The target was a bacterial acylphosphatase: MVKKRMKIRIYGRVQGVSYRFEARTMARYLGVKGLVKNMADGSVYAEAEAGEKALGGFVSWCRKGPDFARVERVETEEMPVQGDDVFDIKL

The starting binder was a nanobody, numbered here sequentially along its chain: QLQLVESGGGLVQAGGSMRLSCAASGFTALPYVGWHRQAPGKQRELVAKILVDAITYDDSVKGRFTISRDNTKNTVYLQMNSLKVEDTAVYYCAANDVTPFTAKTYWGQGTQVTVSS

This is the structural model for those sequences.
């Protein structure tokens, strides 16, 4: 399985709405490794590492977000694979 | 063909109980399932949801409603206790598809719940 890693930036009403918790839940369900954290500008930042199918599912969820979130824009960019073993919430 | 079919609605007296069911067919995976409701003249609002194994309730129904699922039957339930007149609405089952390149919510046709005083 060829793994890819994506950095993902999510803008909108995305903090204080359980975004990071639900992202971790979905990542673990999909087998996606990496991290998610809040950014000082109010956005959410994630890195996701998995095969193409799992990555596509995770990014698709990120565009939707939690029910109480309002996702306005999602930016993605491929980055080098790092070999994470888990998906965690970071500070 | 992906389909959600609600059942179990009807007329009930305030203080009573009712259980709604939602049969899901054609889905290979259901990581998100939920119940929403729409009262006349209002927007559809979330009542309860399951995201994988995490359950969320709207504050207005906490302690009175319980969402559950039976994965062997691909069926989602909403047990509604201590019903109030303001719970009167059409209740819709929802499921999200997380396949690549798709972020689509599927909706049932709805089931009417009417709570009389």
């Amino acid at each position: 399985m060829v793994k890819k890693r994506m950095k993902i930036r999510i803008y909108g009403r995305v903090q204080g709405v359980s975004y990071r918790f639900e992202a971790r839940t979905m990542a673990r369900y999909l087998g996606v490794k990496g991290l998610v954290k809040n950014m000082a500008d109010g956005s959410v930042y994630a890195e996701a590492e998995a095969g193409e199918k799992a990555l596509g599912g995770f990014v698709s969820w990120c565009r939707k977000g939690p029910d109480f979130a309002r996702v306005e824009r999602v930016e993605t960019e491929e980055m080098p694979v790092q070999g994470d073993d888990v998906f965690d919430i970071k500070l | 063909q992906l389909q959600l079919v609600e059942s179990g609605g009807g007329l009930v007296q305030a203080g009573g109980s009712m259980r709604l069911s939602c049969a899901a067919s054609g889905f290979t995976a259901l990581p998100y399932v939920g119940w929403h409701r729409q009262a006349p003249g209002k927007q559809r609002e979330l009542v309860a949801k399951i995201l994988v194994d995490a359950i969320t309730y709207d504050d207005s129904v906490k302690g009175r409603f319980t969402i559950s699922r039976d994965n062997t039957k691909n069926t989602v339930y909403l047990q509604m206790n201590s019903l109030k007149v303001e719970d009167t609405a059409v209740y819709y089952c929802a499921a999200n598809d997380v396949t690549p390149f798709t972020a689509k919510t599927y909706w049932g046709q709805g089931t009417q719940v009417t709570v009389s005083s």

All structures and binding outcomes below were computed, not measured.

The first trial changed binder tyrosine 32 to glutamine, and the variant was predicted to bind more strongly than the starting sequence. This CDR1 tyrosine had lain against target Asp67 and hydrogen-bonded to it, whereas glutamine only grazed target Trp61 and Asp67. Elsewhere, binder Phe101 gained a backbone-to-backbone hydrogen bond with target Gly56, so removing the ring may have let CDR3 settle better. The variant became the parent sequence, the best so far and the base for further trials.

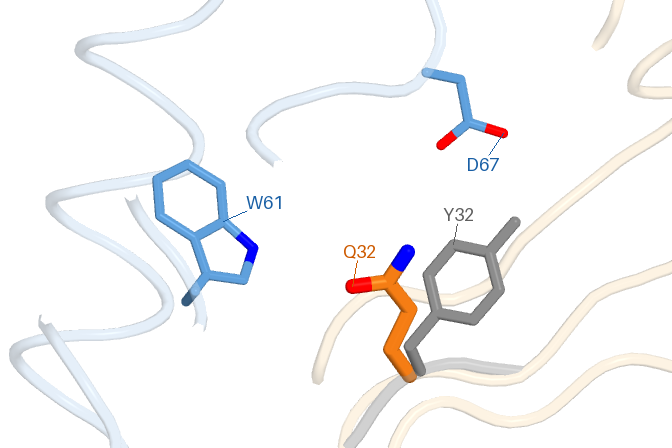
Binder tyrosine 32 (gray) to glutamine (orange), with target Trp61 and Asp67 (blue). Throughout, dashed lines are the polar contacts of just the one model drawn; the text goes by what most predictions agree on, which may be fewer bonds.

Trial 2 changed lysine 49 to asparagine in CDR2, which, per the model, probably impaired recognition of the target severely. Lysine had formed salt bridges with target Glu22 and Asp67, which a short, neutral amide cannot do. That likely explained the loss, although the variant could not be placed reliably on the target and its contacts remained unknown. Lysine was retained.

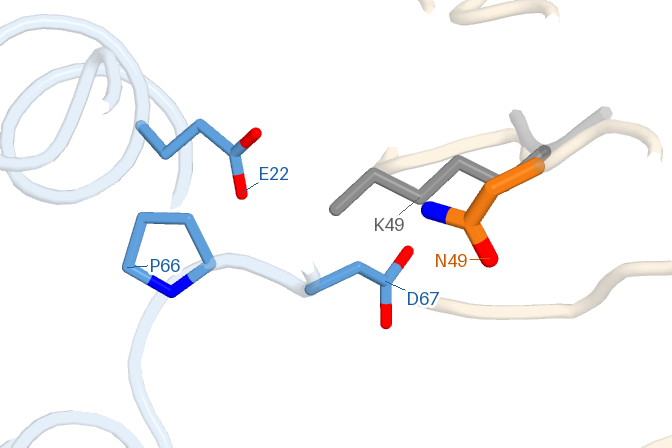
Lysine 49 to asparagine, with target Glu22, Pro66 and Asp67.

In trial 3, the phenylalanine 101 to tyrosine variant won on predicted affinity against the parent sequence. This CDR3 residue kept its contacts with target Gly56 and Ser60, and added a hydrogen bond to target Glu52 and packing against Val59. The new hydroxyl, a good partner for a carboxylate, plausibly supplied the gain. The substitution was carried forward.

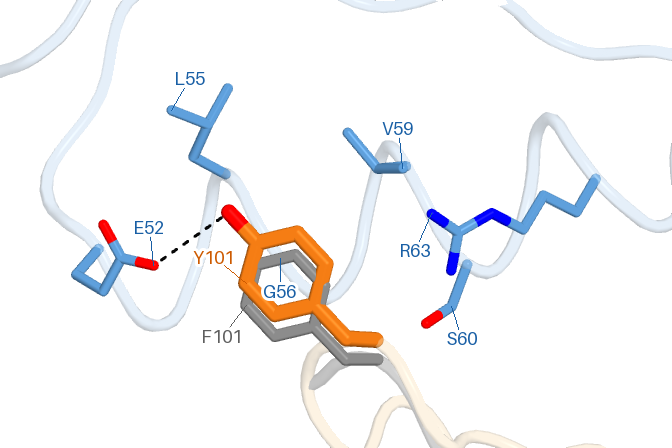
Phenylalanine 101 to tyrosine, with target Glu52, Leu55, Gly56, Val59, Ser60 and Arg63.

Trial 4 changed glutamine 32 to methionine, and computed affinity fell sharply relative to the parent sequence. Glutamine had only brushed target Trp61 and Asp67, and methionine made no lasting contact. A polar amide may have suited the nearby aspartate better, but such light contacts did not explain the size of the loss. Glutamine stayed.

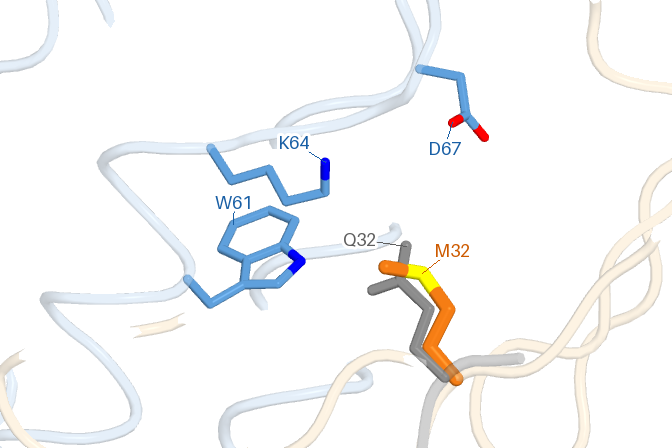
Glutamine 32 to methionine, with target Trp61, Lys64 and Asp67.

With proline 100 to glutamate in trial 5, modelled recognition was poorer than in the parent sequence. Proline had rested against Lys53 and Gly56 on a target helix, while glutamate merely skimmed Gly56, Gly57 and Ser60. Binder Thr99 lost its backbone hydrogen bond to target Ser60, and binder Tyr101 lost both its backbone bond to target Gly56 and its packing on Val59. The rigid proline probably held this stretch of CDR3 in shape, and it was kept.

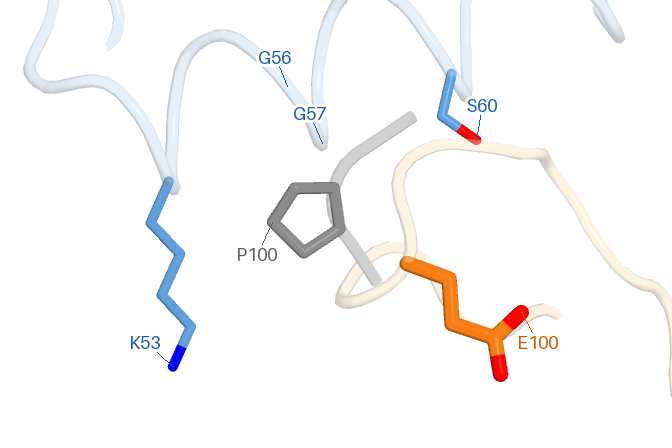
Proline 100 to glutamate, with target Lys53, Gly56, Gly57 and Ser60.

Trial 6 changed asparagine 96 to leucine in CDR3, and the variant was expected to bind far more strongly than the parent sequence. Asparagine had hardly reached target Lys64, but leucine packed against it, presumably along the hydrocarbon part of the lysine. Binder Val98 gained contact with target Gly57, while binder Pro100 formed a backbone hydrogen bond to target Ser60 and binder Ala103 settled against the same serine. Binder Leu46 lost contact with target Asp67, and binder Tyr101 lost its hydrogen bonds to target Glu52 and Gly56. A closer fit of CDR3 along the helix apparently outweighed these losses, and the substitution joined the parent sequence.

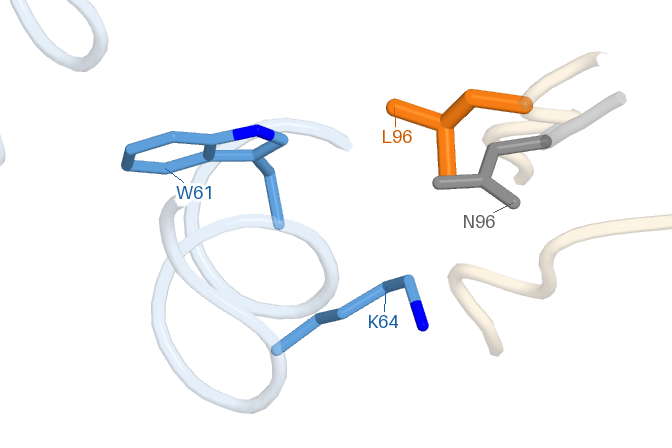
Asparagine 96 to leucine, with target Trp61 and Lys64.

Trial 7 changed leucine 51 to lysine in CDR2, which the model suggested greatly impaired recognition. Leucine had packed against Glu22 and Thr25 on another target helix. Lysine formed a salt bridge with Glu22 but left Thr25, and binder Lys49 lost its own bridge to Glu22. Binder Pro31 and Ala54 also came away from target Met26 and Phe21, respectively. The new charge seemed to displace an existing ion pair at the cost of packing, and it was not adopted.

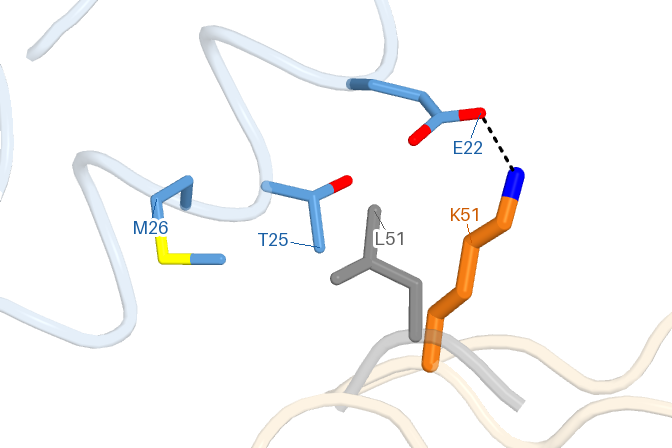
Leucine 51 to lysine, with target Glu22, Thr25 and Met26.

In trial 8, the leucine 51 to valine variant lost heavily to the parent sequence on predicted affinity. Valine made only glancing contact with target Glu22, Thr25 and Met26. It is hydrophobic like leucine but shorter, which suggested that reach mattered here. Leucine remained.

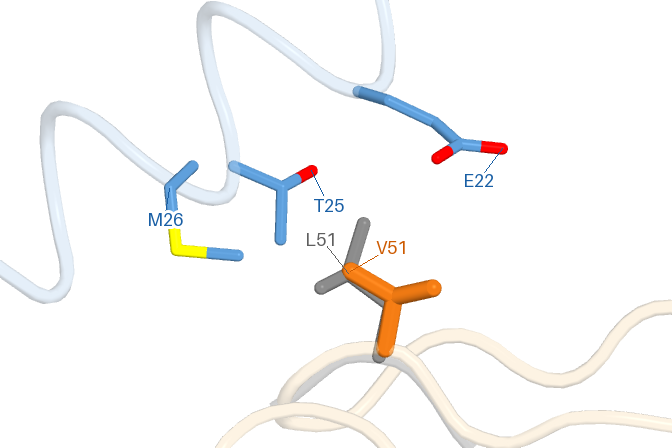
Leucine 51 to valine, with target Glu22, Thr25 and Met26.

Following proline 31 to lysine in trial 9, computed affinity dropped far below that of the parent sequence. The CDR1 proline had sat against target Met26 and Tyr29. Lysine kept the Tyr29 contact and added a hydrogen bond to it, and binder Gln32 gained one to target Trp61, but the Met26 contact disappeared. The new bonds apparently could not replace the fit of the compact ring, so proline stayed.

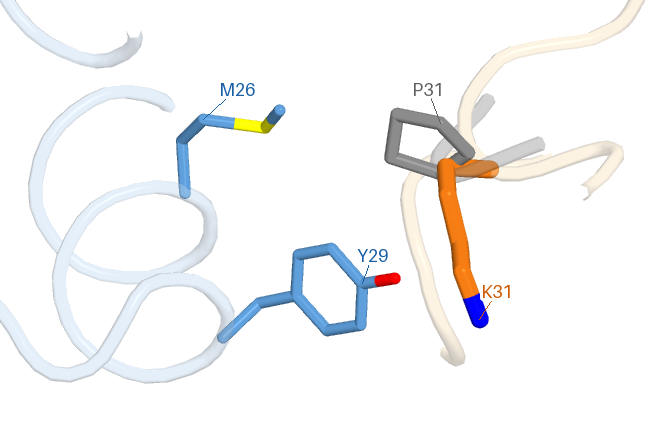
Proline 31 to lysine, with target Met26 and Tyr29.

Trial 10 changed alanine 103 to arginine in CDR3, and predicted recognition was much poorer than in the parent sequence. Alanine had fitted against target Ser60 and Lys64. Arginine also reached target Trp61 and Gly65 and hydrogen-bonded to their backbones. However, binder Leu96 lost its packing on target Lys64, and binder Thr102 and Thr105 lost their hydrogen bonds to target Ser60 and Lys64, respectively. The bulky side chain probably crowded its neighbours off the helix, and the variant was set aside.

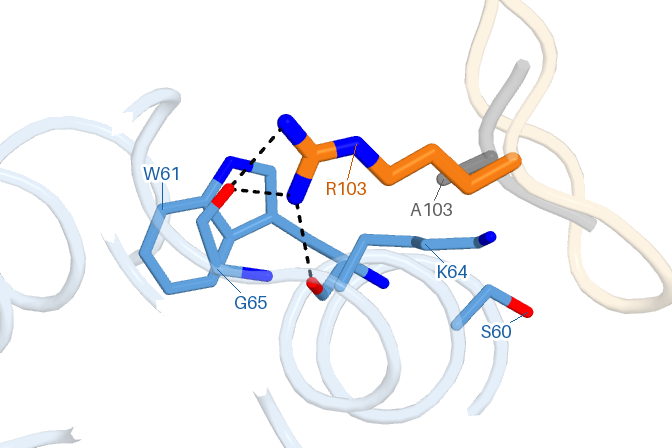
Alanine 103 to arginine, with target Ser60, Trp61, Lys64 and Gly65.

In trial 11, the alanine 54 to valine variant was expected to bind about as well as the parent sequence. Both residues at this CDR2 position lay against target Phe21, and the extra methyl groups found no new partner. Alanine was kept.

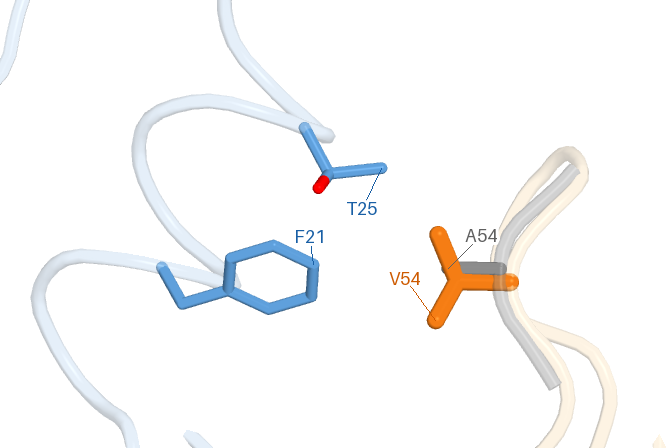
Alanine 54 to valine, with target Phe21 and Thr25.

Trial 12 changed tyrosine 101 to leucine, which, per the model, probably left recognition intact. In the parent sequence, which now carried Leu96, tyrosine only brushed target Ser60, and leucine did the same. With the hydrogen bond to target Glu52 already gone, there was presumably little to lose. The parent sequence was unchanged.

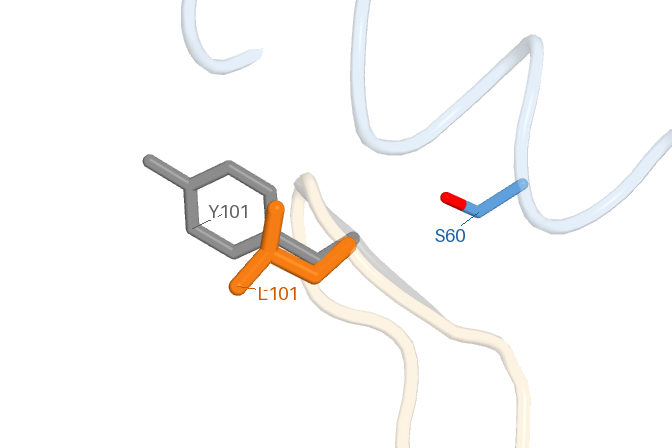
Tyrosine 101 to leucine, with target Ser60.

In trial 13, the tyrosine 101 to histidine variant roughly tied with the parent sequence on predicted affinity. Histidine made the same faint contact with target Ser60, again suggesting that this side chain now contributed little. Tyrosine stayed.

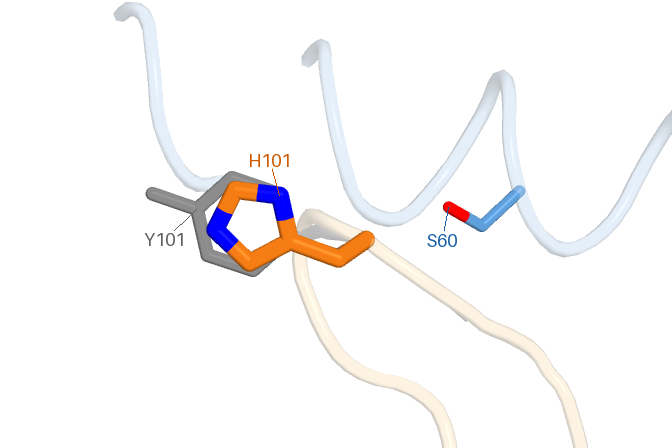
Tyrosine 101 to histidine, with target Ser60.

Trial 14 changed valine 98 to tyrosine in CDR3, and modelled affinity decreased steeply from that of the parent sequence. Valine had nestled against target Gly57, whereas tyrosine lay against target Met26. Binder Thr99 and Pro100 lost their backbone hydrogen bonds to target Ser60, and Pro100 left target Gly56. Binder Ala103 gained a backbone bond to that serine, and binder Leu46 and Lys49 gained packing on target Asp67. The ring was probably too large to let the loop lie close over the helix glycines, and valine was retained.

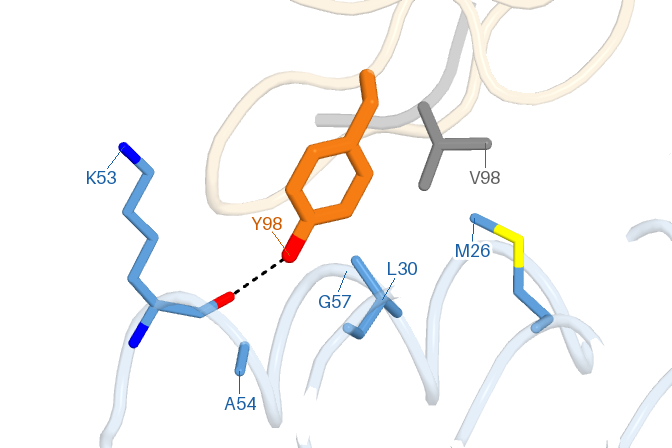
Valine 98 to tyrosine, with target Met26, Leu30, Lys53, Ala54 and Gly57.

With leucine 51 to arginine in trial 15, computed recognition was far poorer than in the parent sequence. Arginine touched target Glu22 but not Thr25. Binder Val52 also lost its contact with Thr25, and binder Ala103 came off target Ser60. New contacts from binder Ala29 to target Tyr29 and from binder Asp53 to target Thr25 did not compensate. As with lysine, a long, charged side chain seemed to disturb the surrounding packing, and leucine was kept.

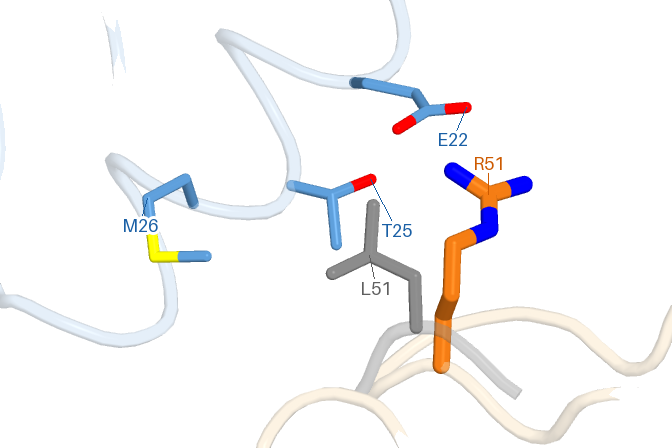
Leucine 51 to arginine, with target Glu22, Thr25 and Met26.

Trial 16 changed glutamine 32 to histidine, and the variant was predicted to bind much more weakly than the parent sequence. Glutamine had lightly touched target Glu22 and Asp67, while histidine grazed only Asp67, and binder Pro31 lost its packing on target Met26. The ring may have shifted CDR1, although the contacts explained the loss only in part. Glutamine remained.

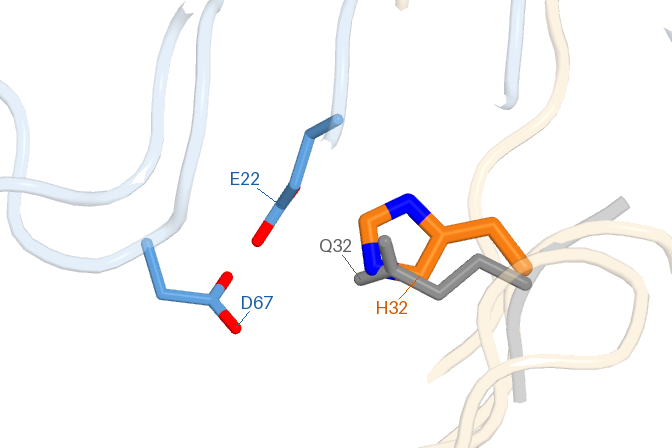
Glutamine 32 to histidine, with target Glu22 and Asp67.

Trial 17 changed proline 31 to methionine, which probably impaired recognition according to the model. Methionine preserved the packing on target Met26 and Tyr29, and binder Tyr101 gained a backbone hydrogen bond to target Ser60, so the contacts did not account for the decline. Together with the lysine variant, this suggested that proline also helped by stiffening CDR1. The substitution was not carried forward.

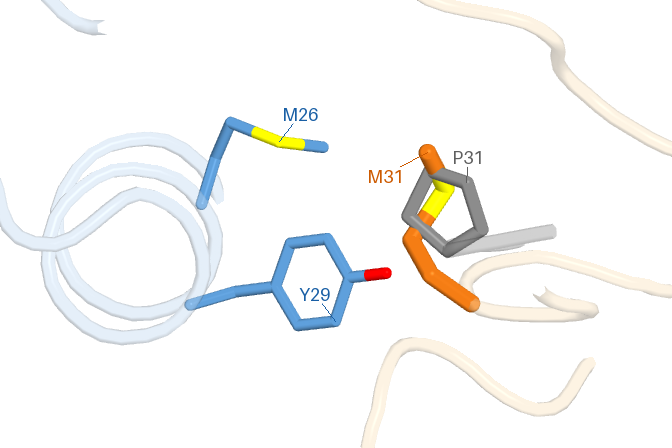
Proline 31 to methionine, with target Met26 and Tyr29.

The best design overall came from trial 6 and combined tyrosine 32 to glutamine, phenylalanine 101 to tyrosine and asparagine 96 to leucine. It was predicted to bind far better than the starting nanobody, and its interface was modelled with confidence.

Its sequence was: QLQLVESGGGLVQAGGSMRLSCAASGFTALPQVGWHRQAPGKQRELVAKILVDAITYDDSVKGRFTISRDNTKNTVYLQMNSLKVEDTAVYYCAALDVTPYTAKTYWGQGTQVTVSS

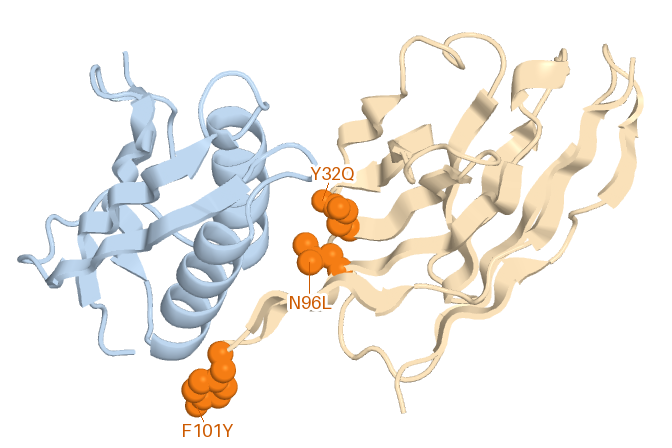
The final complex, with the target in pale blue, the binder in pale orange and the side chains that differ from the start as orange spheres.

Overall, the predictions favored a CDR3 lying close along the target helix from Lys53 to Lys64. This meant leucine at binder position 96 against target Lys64, a compact valine at 98 over Gly57, proline at 100 against Lys53 and Gly56, and a small alanine at 103. Hydrogen bonds ran from the loop's backbone to target Ser60 and from binder Thr105 to target Lys64.

In the other loops, the predictions favored lysine at binder position 49 to pair with target Glu22 and Asp67, leucine at 51 to reach target Glu22 and Thr25, and proline at 31 against target Met26 and Tyr29. Glutamine was preferred at 32 over tyrosine, methionine and histidine, despite its sparse contacts. Position 54 tolerated valine, and 101 accepted leucine or histidine once Leu96 was present. The predictions argued against removing the charge at 49, shortening or charging 51, replacing either proline, and putting bulky side chains at 98 or 103. A new hydrogen bond or salt bridge did not pay when the substitution that made it disrupted the packing around it.